# Side-chain swaps in a minibinder for ubiquitin-conjugating enzyme E2 2

The target, ubiquitin-conjugating enzyme E2 2: MSTAARRRLMRDFKRMQTDPPAGVSASPVPDNVMTWNAVIIGPADTPFEDGTFRLVMHFEEQYPNKPPAVKFISEMFHPNVYATGELCLDILQNRWSPTYDVAAVLTSIQSLLNDPNTGSPANVEASNLYKDNRKEYTKRVRETVEKSWLD

The starting 63-residue minibinder: MIEEEIEELLKKLNKEQKEILEEFKEEIEEAEKGGDEEEVEEFKEILQIMLELFLDFIREQKQ

Predicted starting complex, target first:
């Protein structure tokens, strides 16, 4: 019963080991393969550039029919990331498809870093600065980038 | 000597890790019976990658 989720996750791991997207990495926790550690490198030419942002992914037995729960462990300043580290991304909610894998999820989160959705913010302060004061927004984001290097 | 080290490390696998390895071993056997050579090779690659992950983790804890 639980083997379908684990089988898909192991194929996802093979993909991440043999053909990873640029700037992302992920692997299962060795003693609990339903939990993964991941890293997203902030894309060049964005406020997040060179940040090493750590995430945790939790999979349930219904995966891939149910999306993973994803949470930033690194401190983030982004319109769509809650103070808890949880993020608001449509493919992790009502736009999930069983065809998405770990690589696709991480790539989408990396893209979200430079293309925030300000229509329904998880972090109102970050959203307001993004819209109204990009200089201060960038300063706040760069502070989190520097923190990501220390943790 | 290397084979003996691997056998000792395999004894340290937890229940979940052993179940995963056994599940893929069974998948390989079923794919072999079905004659699906591509599926056999895919599952063998996955098994090897998972075993290396588990063994590297155990080796690091021995540090």
């Amino acid at each position: 019963m639980s083997t379908a989720a684990r089988r898909r996750l192991m194929r996802d791991f093979k993909r991440m080991q043999t053909d990873p997207p640029a700037g992302v990495s992920a692997s299962p926790v060795p003693d609990n393969v339903m939990t993964w550690n991941a890293v997203i490198i902030g894309p060049a030419d964005t406020p997040f550039e060179d940040g090493t942002f750590r995430l945790v992914m939790h999979f349930e037995e219904q995966y891939p029919n149910k999306p993973p729960a994803v949470k930033f462990i690194s401190e983030m300043f982004h319109p769509n990331v809650y103070a808890t580290g949880e993020l608001c991304l449509d493919i992790l909610q009502n736009r999930w498809s069983p065809t998405y894998d770990v690589a696709a999820v991480l790539t989408s989160i990396q893209s979200l870093l430079n293309d925030p959705n300000t229509g329904s913010p998880a972090n109102v302060e970050a959203s307001n600065l993004y819209k109204d004061n990009r200089k201060e927004y960038t300063k706040r984001v760069r502070e989190t980038v520097e923190k990501s290097w220390l943790d | 000597m290397i084979e003996e080290e691997i056998e000792e490390l395999l004894k340290k696998l937890n229940k979940e890790q052993k179940e995963i390895l056994e599940e893929f071993k069974e998948e390989i056997e079923e794919a072999e019976k079905g004659g699906d050579e591509e599926e056999v090779e895919e599952f063998k690659e996955i098994l090897q990658i998972m075993l290396e992950l588990f063994l590297d983790f155990i080796r690091e804890q021995k540090q």

The site combined the target's first helix, bearing basic R6, R7, R11 and K14 and nonpolar M10 and F13, with a nearby strand and loop running from S27 to V33. The binder faced it with helices 2 and 3. All structures and binding outcomes here came from computation, with none measured. Each mutant was made from, and compared with, the best design so far, the incumbent.

1. M50I made the modelled interaction much stronger and became the incumbent. On binder helix 3, methionine had touched target M10 and F13, whereas isoleucine touched only M10. Elsewhere, binder E16 gained a salt bridge to target R6, and binder E19 reached target M1. The shorter, branched side chain may have let helix 2 settle closer.

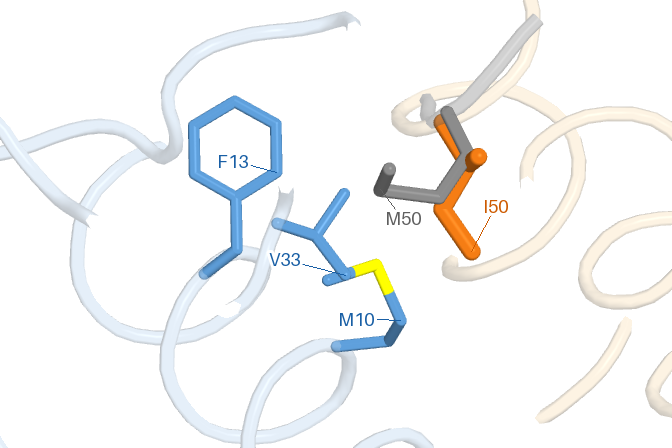
M50I beside target M10, F13 and V33, with the old side chain gray, the new one orange and target residues blue. Throughout, dashed lines are the polar contacts of just the one model drawn; the description keeps to bonds found in a majority of the models.

2. E27V with E42A gave a far poorer predicted binder. The two glutamates had formed salt bridges with target R7 and R11, respectively, and the mutant could not be placed reliably. Removing two acids opposite a basic helix probably hurt, though their shares could not be separated.

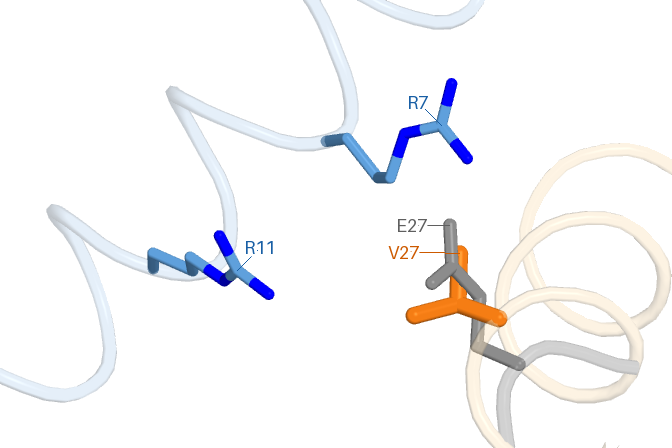
E27V near target R7 and R11, with the mutant overlaid on the earlier pose.

3. F43W was computed to be highly unfavorable. Phenylalanine on helix 3 had rested against target R11. Tryptophan reached R7 as well, but binder I20 lost contact with target M10, suggesting that the larger ring disturbed the neighboring nonpolar fit.

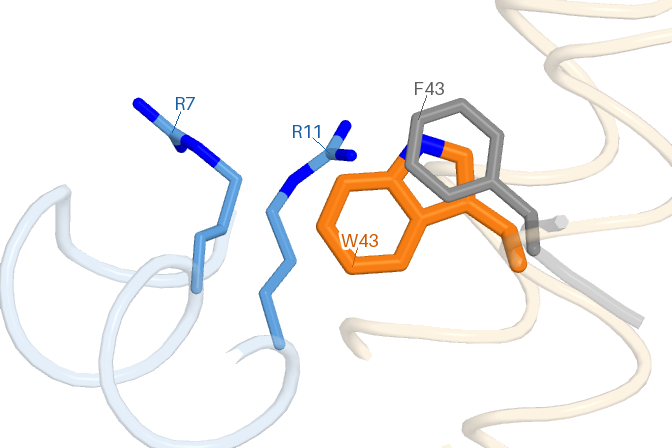
F43W with target R7 and R11.

4. With N14K and E45F together, the modelled interaction became much weaker. In a binder loop, position 14 traded a hydrogen bond to the backbone of target D31 for a salt bridge with that residue. On helix 3, position 45 lost its salt bridge to target K14, lying against it and T18. Binder E19 and I20 also lost their respective contacts with target M1 and M10. Neither swap was tested alone.

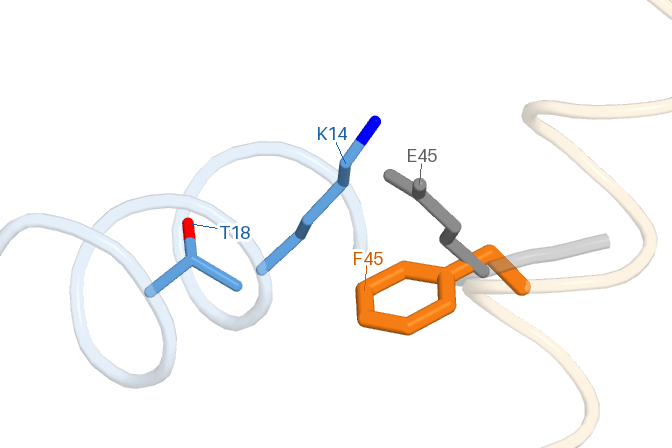
E45F with target K14 and T18.

5. E37K left predicted binding essentially unchanged and was not kept. Neither side chain at this helix 3 position made steady contact with the target, which probably explains why reversing the charge mattered so little.

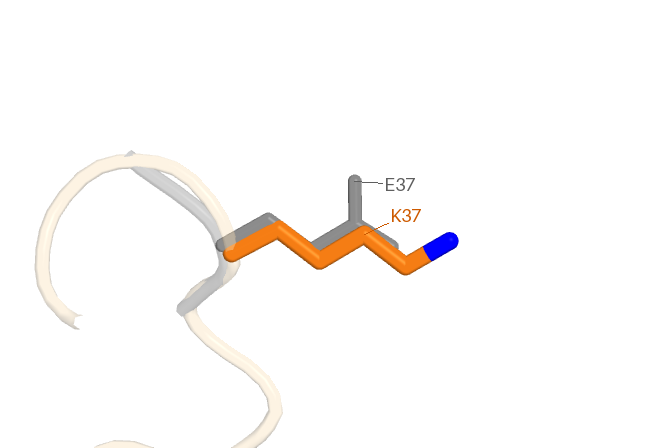
E37K, with no target residue near enough to draw.

6. I46D produced a poorer predicted binder. Isoleucine on helix 3 had nestled against target M10, R11 and K14. Aspartate formed salt bridges with target R7 and R11, but the binder shifted. Helix 2 picked up contacts, including with target T3, while losing others, including the E16 bridge to target R6 and the I20 contact with target M10. The new charge pairs apparently could not replace the original packing.

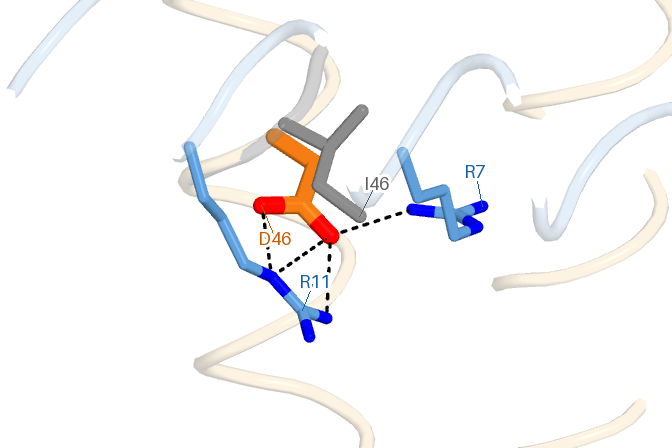
I46D with target R7 and R11, the old binder overlaid on the new pose.

7. Q17N weakened the modelled interaction sharply. Both amides on binder helix 2 hydrogen-bonded to the backbone of target P30, but binder I20 lost touch with target M10 in the mutant. Keeping that bond with a shorter side chain may have pulled the helix out of position.

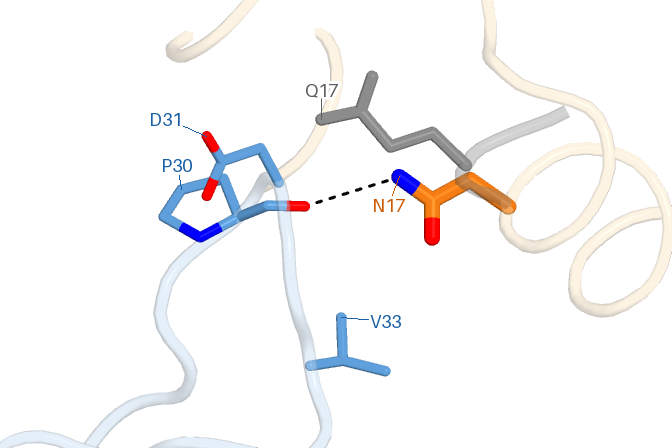
Q17N with target P30, D31 and V33.

8. E16K was computed to be very unfavorable. This helix 2 glutamate had paired with target R6 and hydrogen-bonded to the backbone of target V33. With lysine, no dependable binding arrangement emerged, plausibly because it would repel the arginine and could not accept a hydrogen bond.

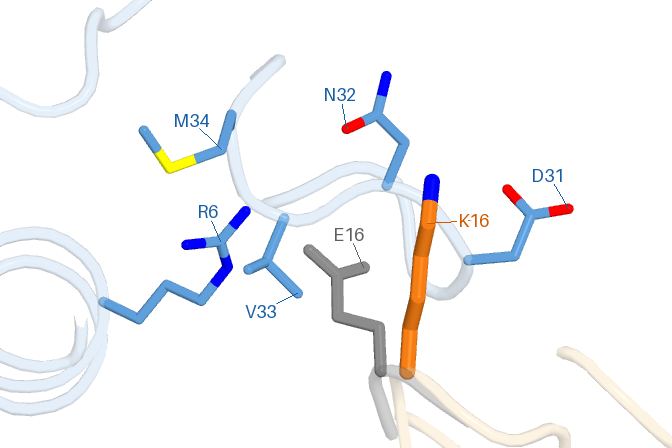
E16K near target R6 and D31 to M34, with the mutant overlaid on the earlier pose.

9. L53Y gave a better predicted binder and joined M50I in the incumbent. On helix 3, tyrosine retained leucine's contacts with target F13, P28 and P30, and added hydrogen bonds to target S27 and the P28 backbone. Binder E16 also settled against target V33, and binder E19 against target S2. A ring tipped with a hydroxyl seemed to suit this nonpolar patch with a polar rim.

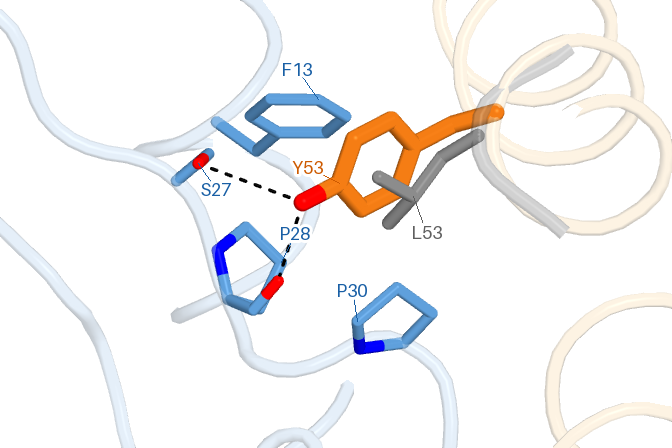
L53Y with target F13, S27, P28 and P30.

10. N14H left the modelled interaction much weaker. The binder's loop asparagine had only grazed target D31, while histidine pressed against it. Binder E16 lost its packing against target R6 and V33, and binder E19 against target M1, so the added bulk may have displaced the start of helix 2.

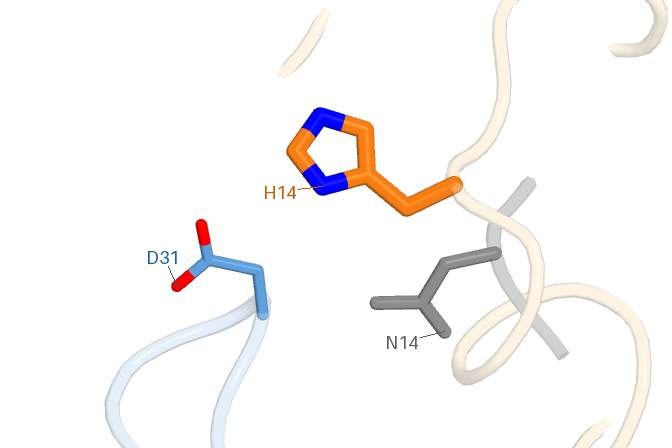
N14H with target D31.

11. E42D made no appreciable difference to predicted binding, and the incumbent stayed. Glutamate had formed a salt bridge with target R11, and aspartate bridged both R11 and K14. Either acid appeared adequate here, despite the extra pairing.

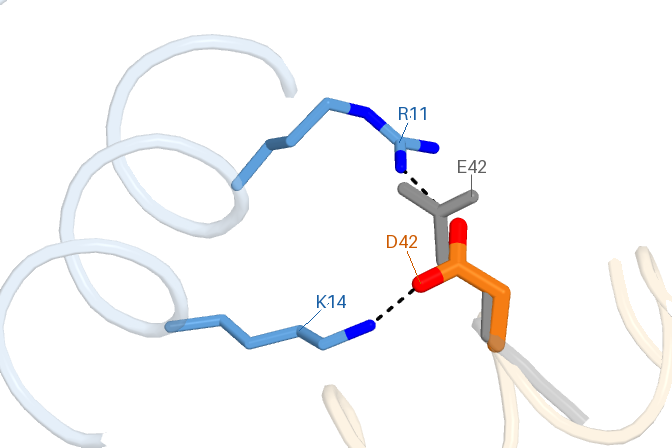
E42D with target R11 and K14.

12. The pair E23D and E45K was computed to be favorable, and both entered the incumbent. On helix 2, aspartate preserved the salt bridge to target R7, added contact with target M1, and hydrogen-bonded to the side chain and backbone of target S2. Binder K45 still lay against target K14, without the former salt bridge. The new hydrogen bonds may have outweighed that loss, but neither swap was isolated.

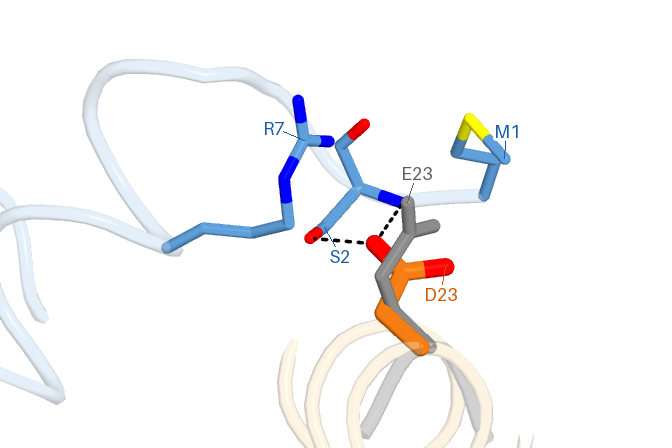
E23D with target M1, S2 and R7.

13. I50E yielded a much poorer predicted binder. Isoleucine had sat against target M10, and the glutamate mutant had no reliable placement. Burying a charge on this nonpolar patch was probably costly, whereas methionine and isoleucine both matched its chemistry and differed in shape.

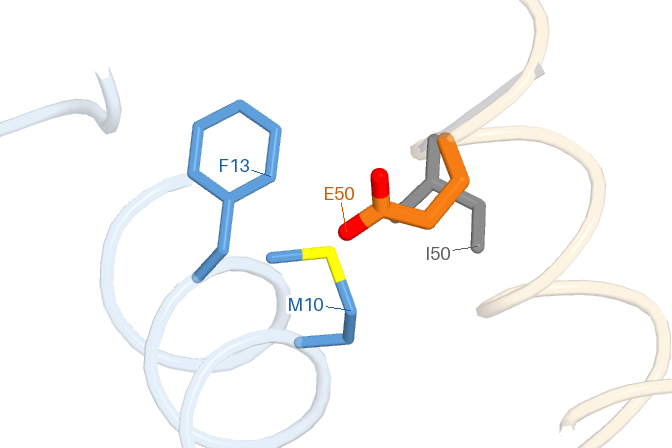
I50E near target M10 and F13, with the mutant overlaid on the earlier pose.

14. Combining E42D and F43W greatly weakened the modelled interaction. Position 42 lost its salt bridges to target R11 and K14, while tryptophan leaned on both residues. Binder E26 and E27 gained bridges to target R7 and R11, but helix 2 lost contacts with target M1 and S2. Given the earlier single swaps, tryptophan was the likelier cause.

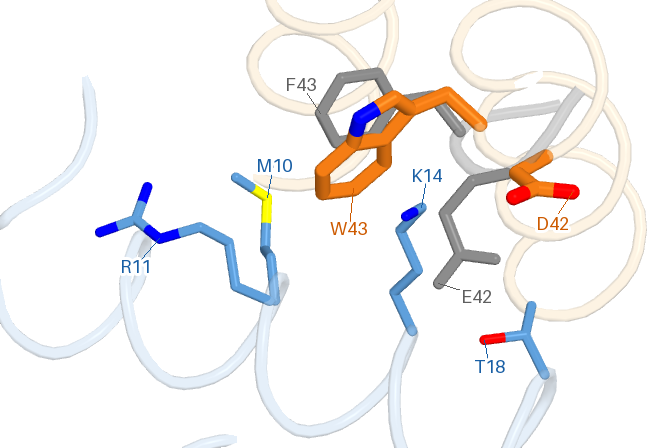
F43W and E42D with target M10, R11, K14 and T18, the old binder overlaid on the new pose.

15. After E42N, predicted binding was about the same, and the swap was not retained. A hydrogen bond to target K14 replaced salt bridges to target R11 and K14, suggesting that a neutral polar residue could serve here as well as an acid.

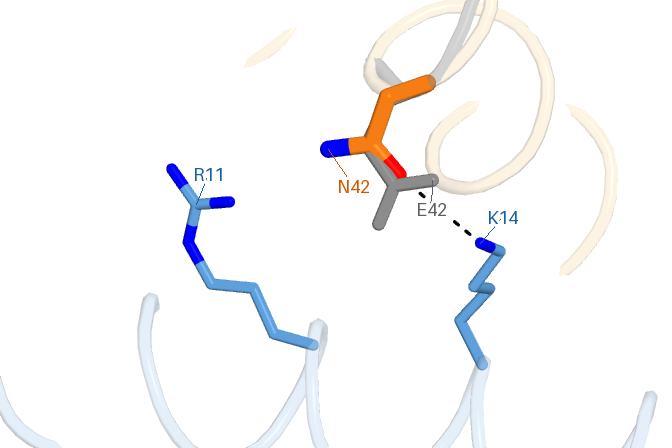
E42N with target R11 and K14.

16. I20V made the modelled interaction weaker. From helix 2, isoleucine had spanned target R6, M10 and V33. Valine, one carbon smaller, no longer reached V33, which likely loosened the fit against the target's loop.

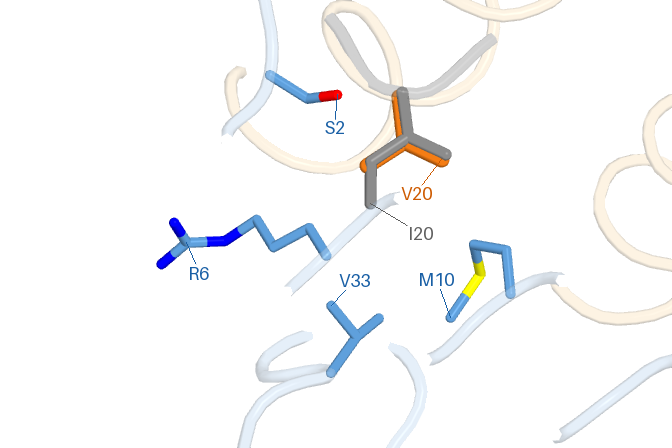
I20V with target S2, R6, M10 and V33.

17. F54L was a far poorer predicted binder. The helix 3 phenylalanine had covered target P30 and V33, and with leucine the binder's position became uncertain. Nonpolar character alone seemed insufficient without the ring's reach and flat face.

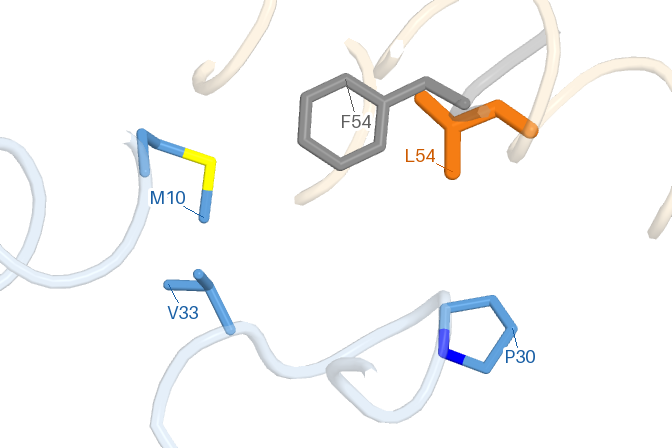
F54L with target M10, P30 and V33.

18. I20H was computed to be strongly unfavorable. Where isoleucine had fitted among target R6, M10 and V33, histidine gave no trustworthy arrangement. Its polar ring probably suited this space even less than the undersized valine had.

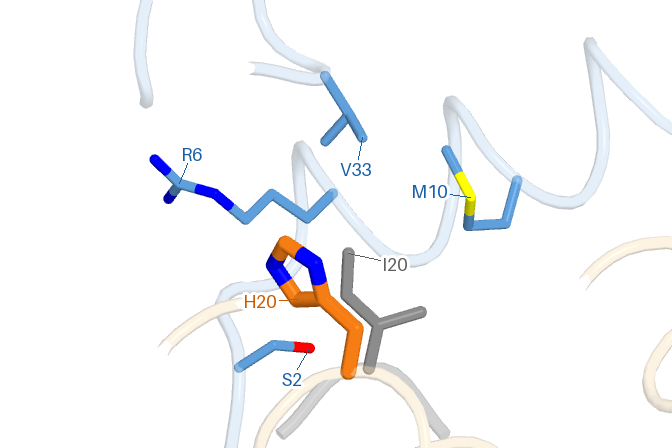
I20H near target S2, R6, M10 and V33, with the mutant overlaid on the earlier pose.

The best design was mutant 12, which carried E23D, E45K, M50I and L53Y and was a far better predicted binder than the start.

Its sequence: MIEEEIEELLKKLNKEQKEILEDFKEEIEEAEKGGDEEEVEEFKKILQIILEYFLDFIREQKQ

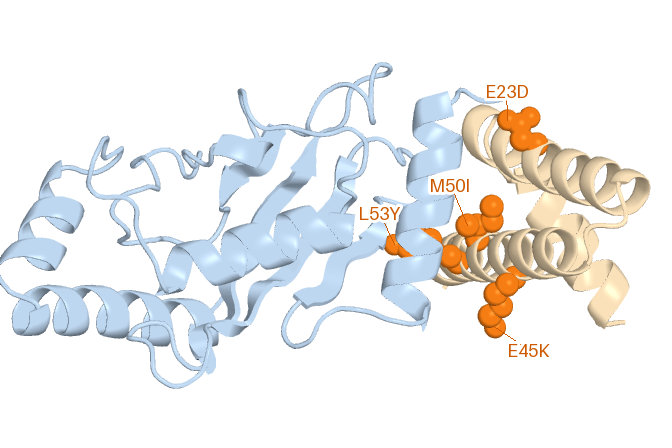
The whole final complex, with the target pale blue, the binder pale orange and side chains that differ from the start as orange spheres.

Against this target, the predictions favored a closely fitted nonpolar center. Binder isoleucines at 20, 46 and 50 gathered around target M10, while binder F54 covered target P30 and V33. Tyrosine at 53 combined packing with hydrogen bonds to the target's strand. Binder F24, I49 and F57 also lined the interface but were never varied.

Around that center, the predictions favored polar side chains of suitable charge and length: binder E16 facing target R6, binder Q17 reaching the target's P30 backbone, and binder D23, tested only alongside K45, meeting target S2 and R7. Binder position 42 accepted glutamate, aspartate or asparagine, and position 37 tolerated a charge reversal.

The predictions disfavored acids at binder positions 46 and 50, valine or histidine at 20, lysine at 16, smaller replacements at 17 and 54, bulkier ones at 14 and 43, and making 27 and 42 nonpolar together. Several poorer predicted binders gained a local contact while helix 2 lost others, so a swap is best judged by its effect on the whole interface.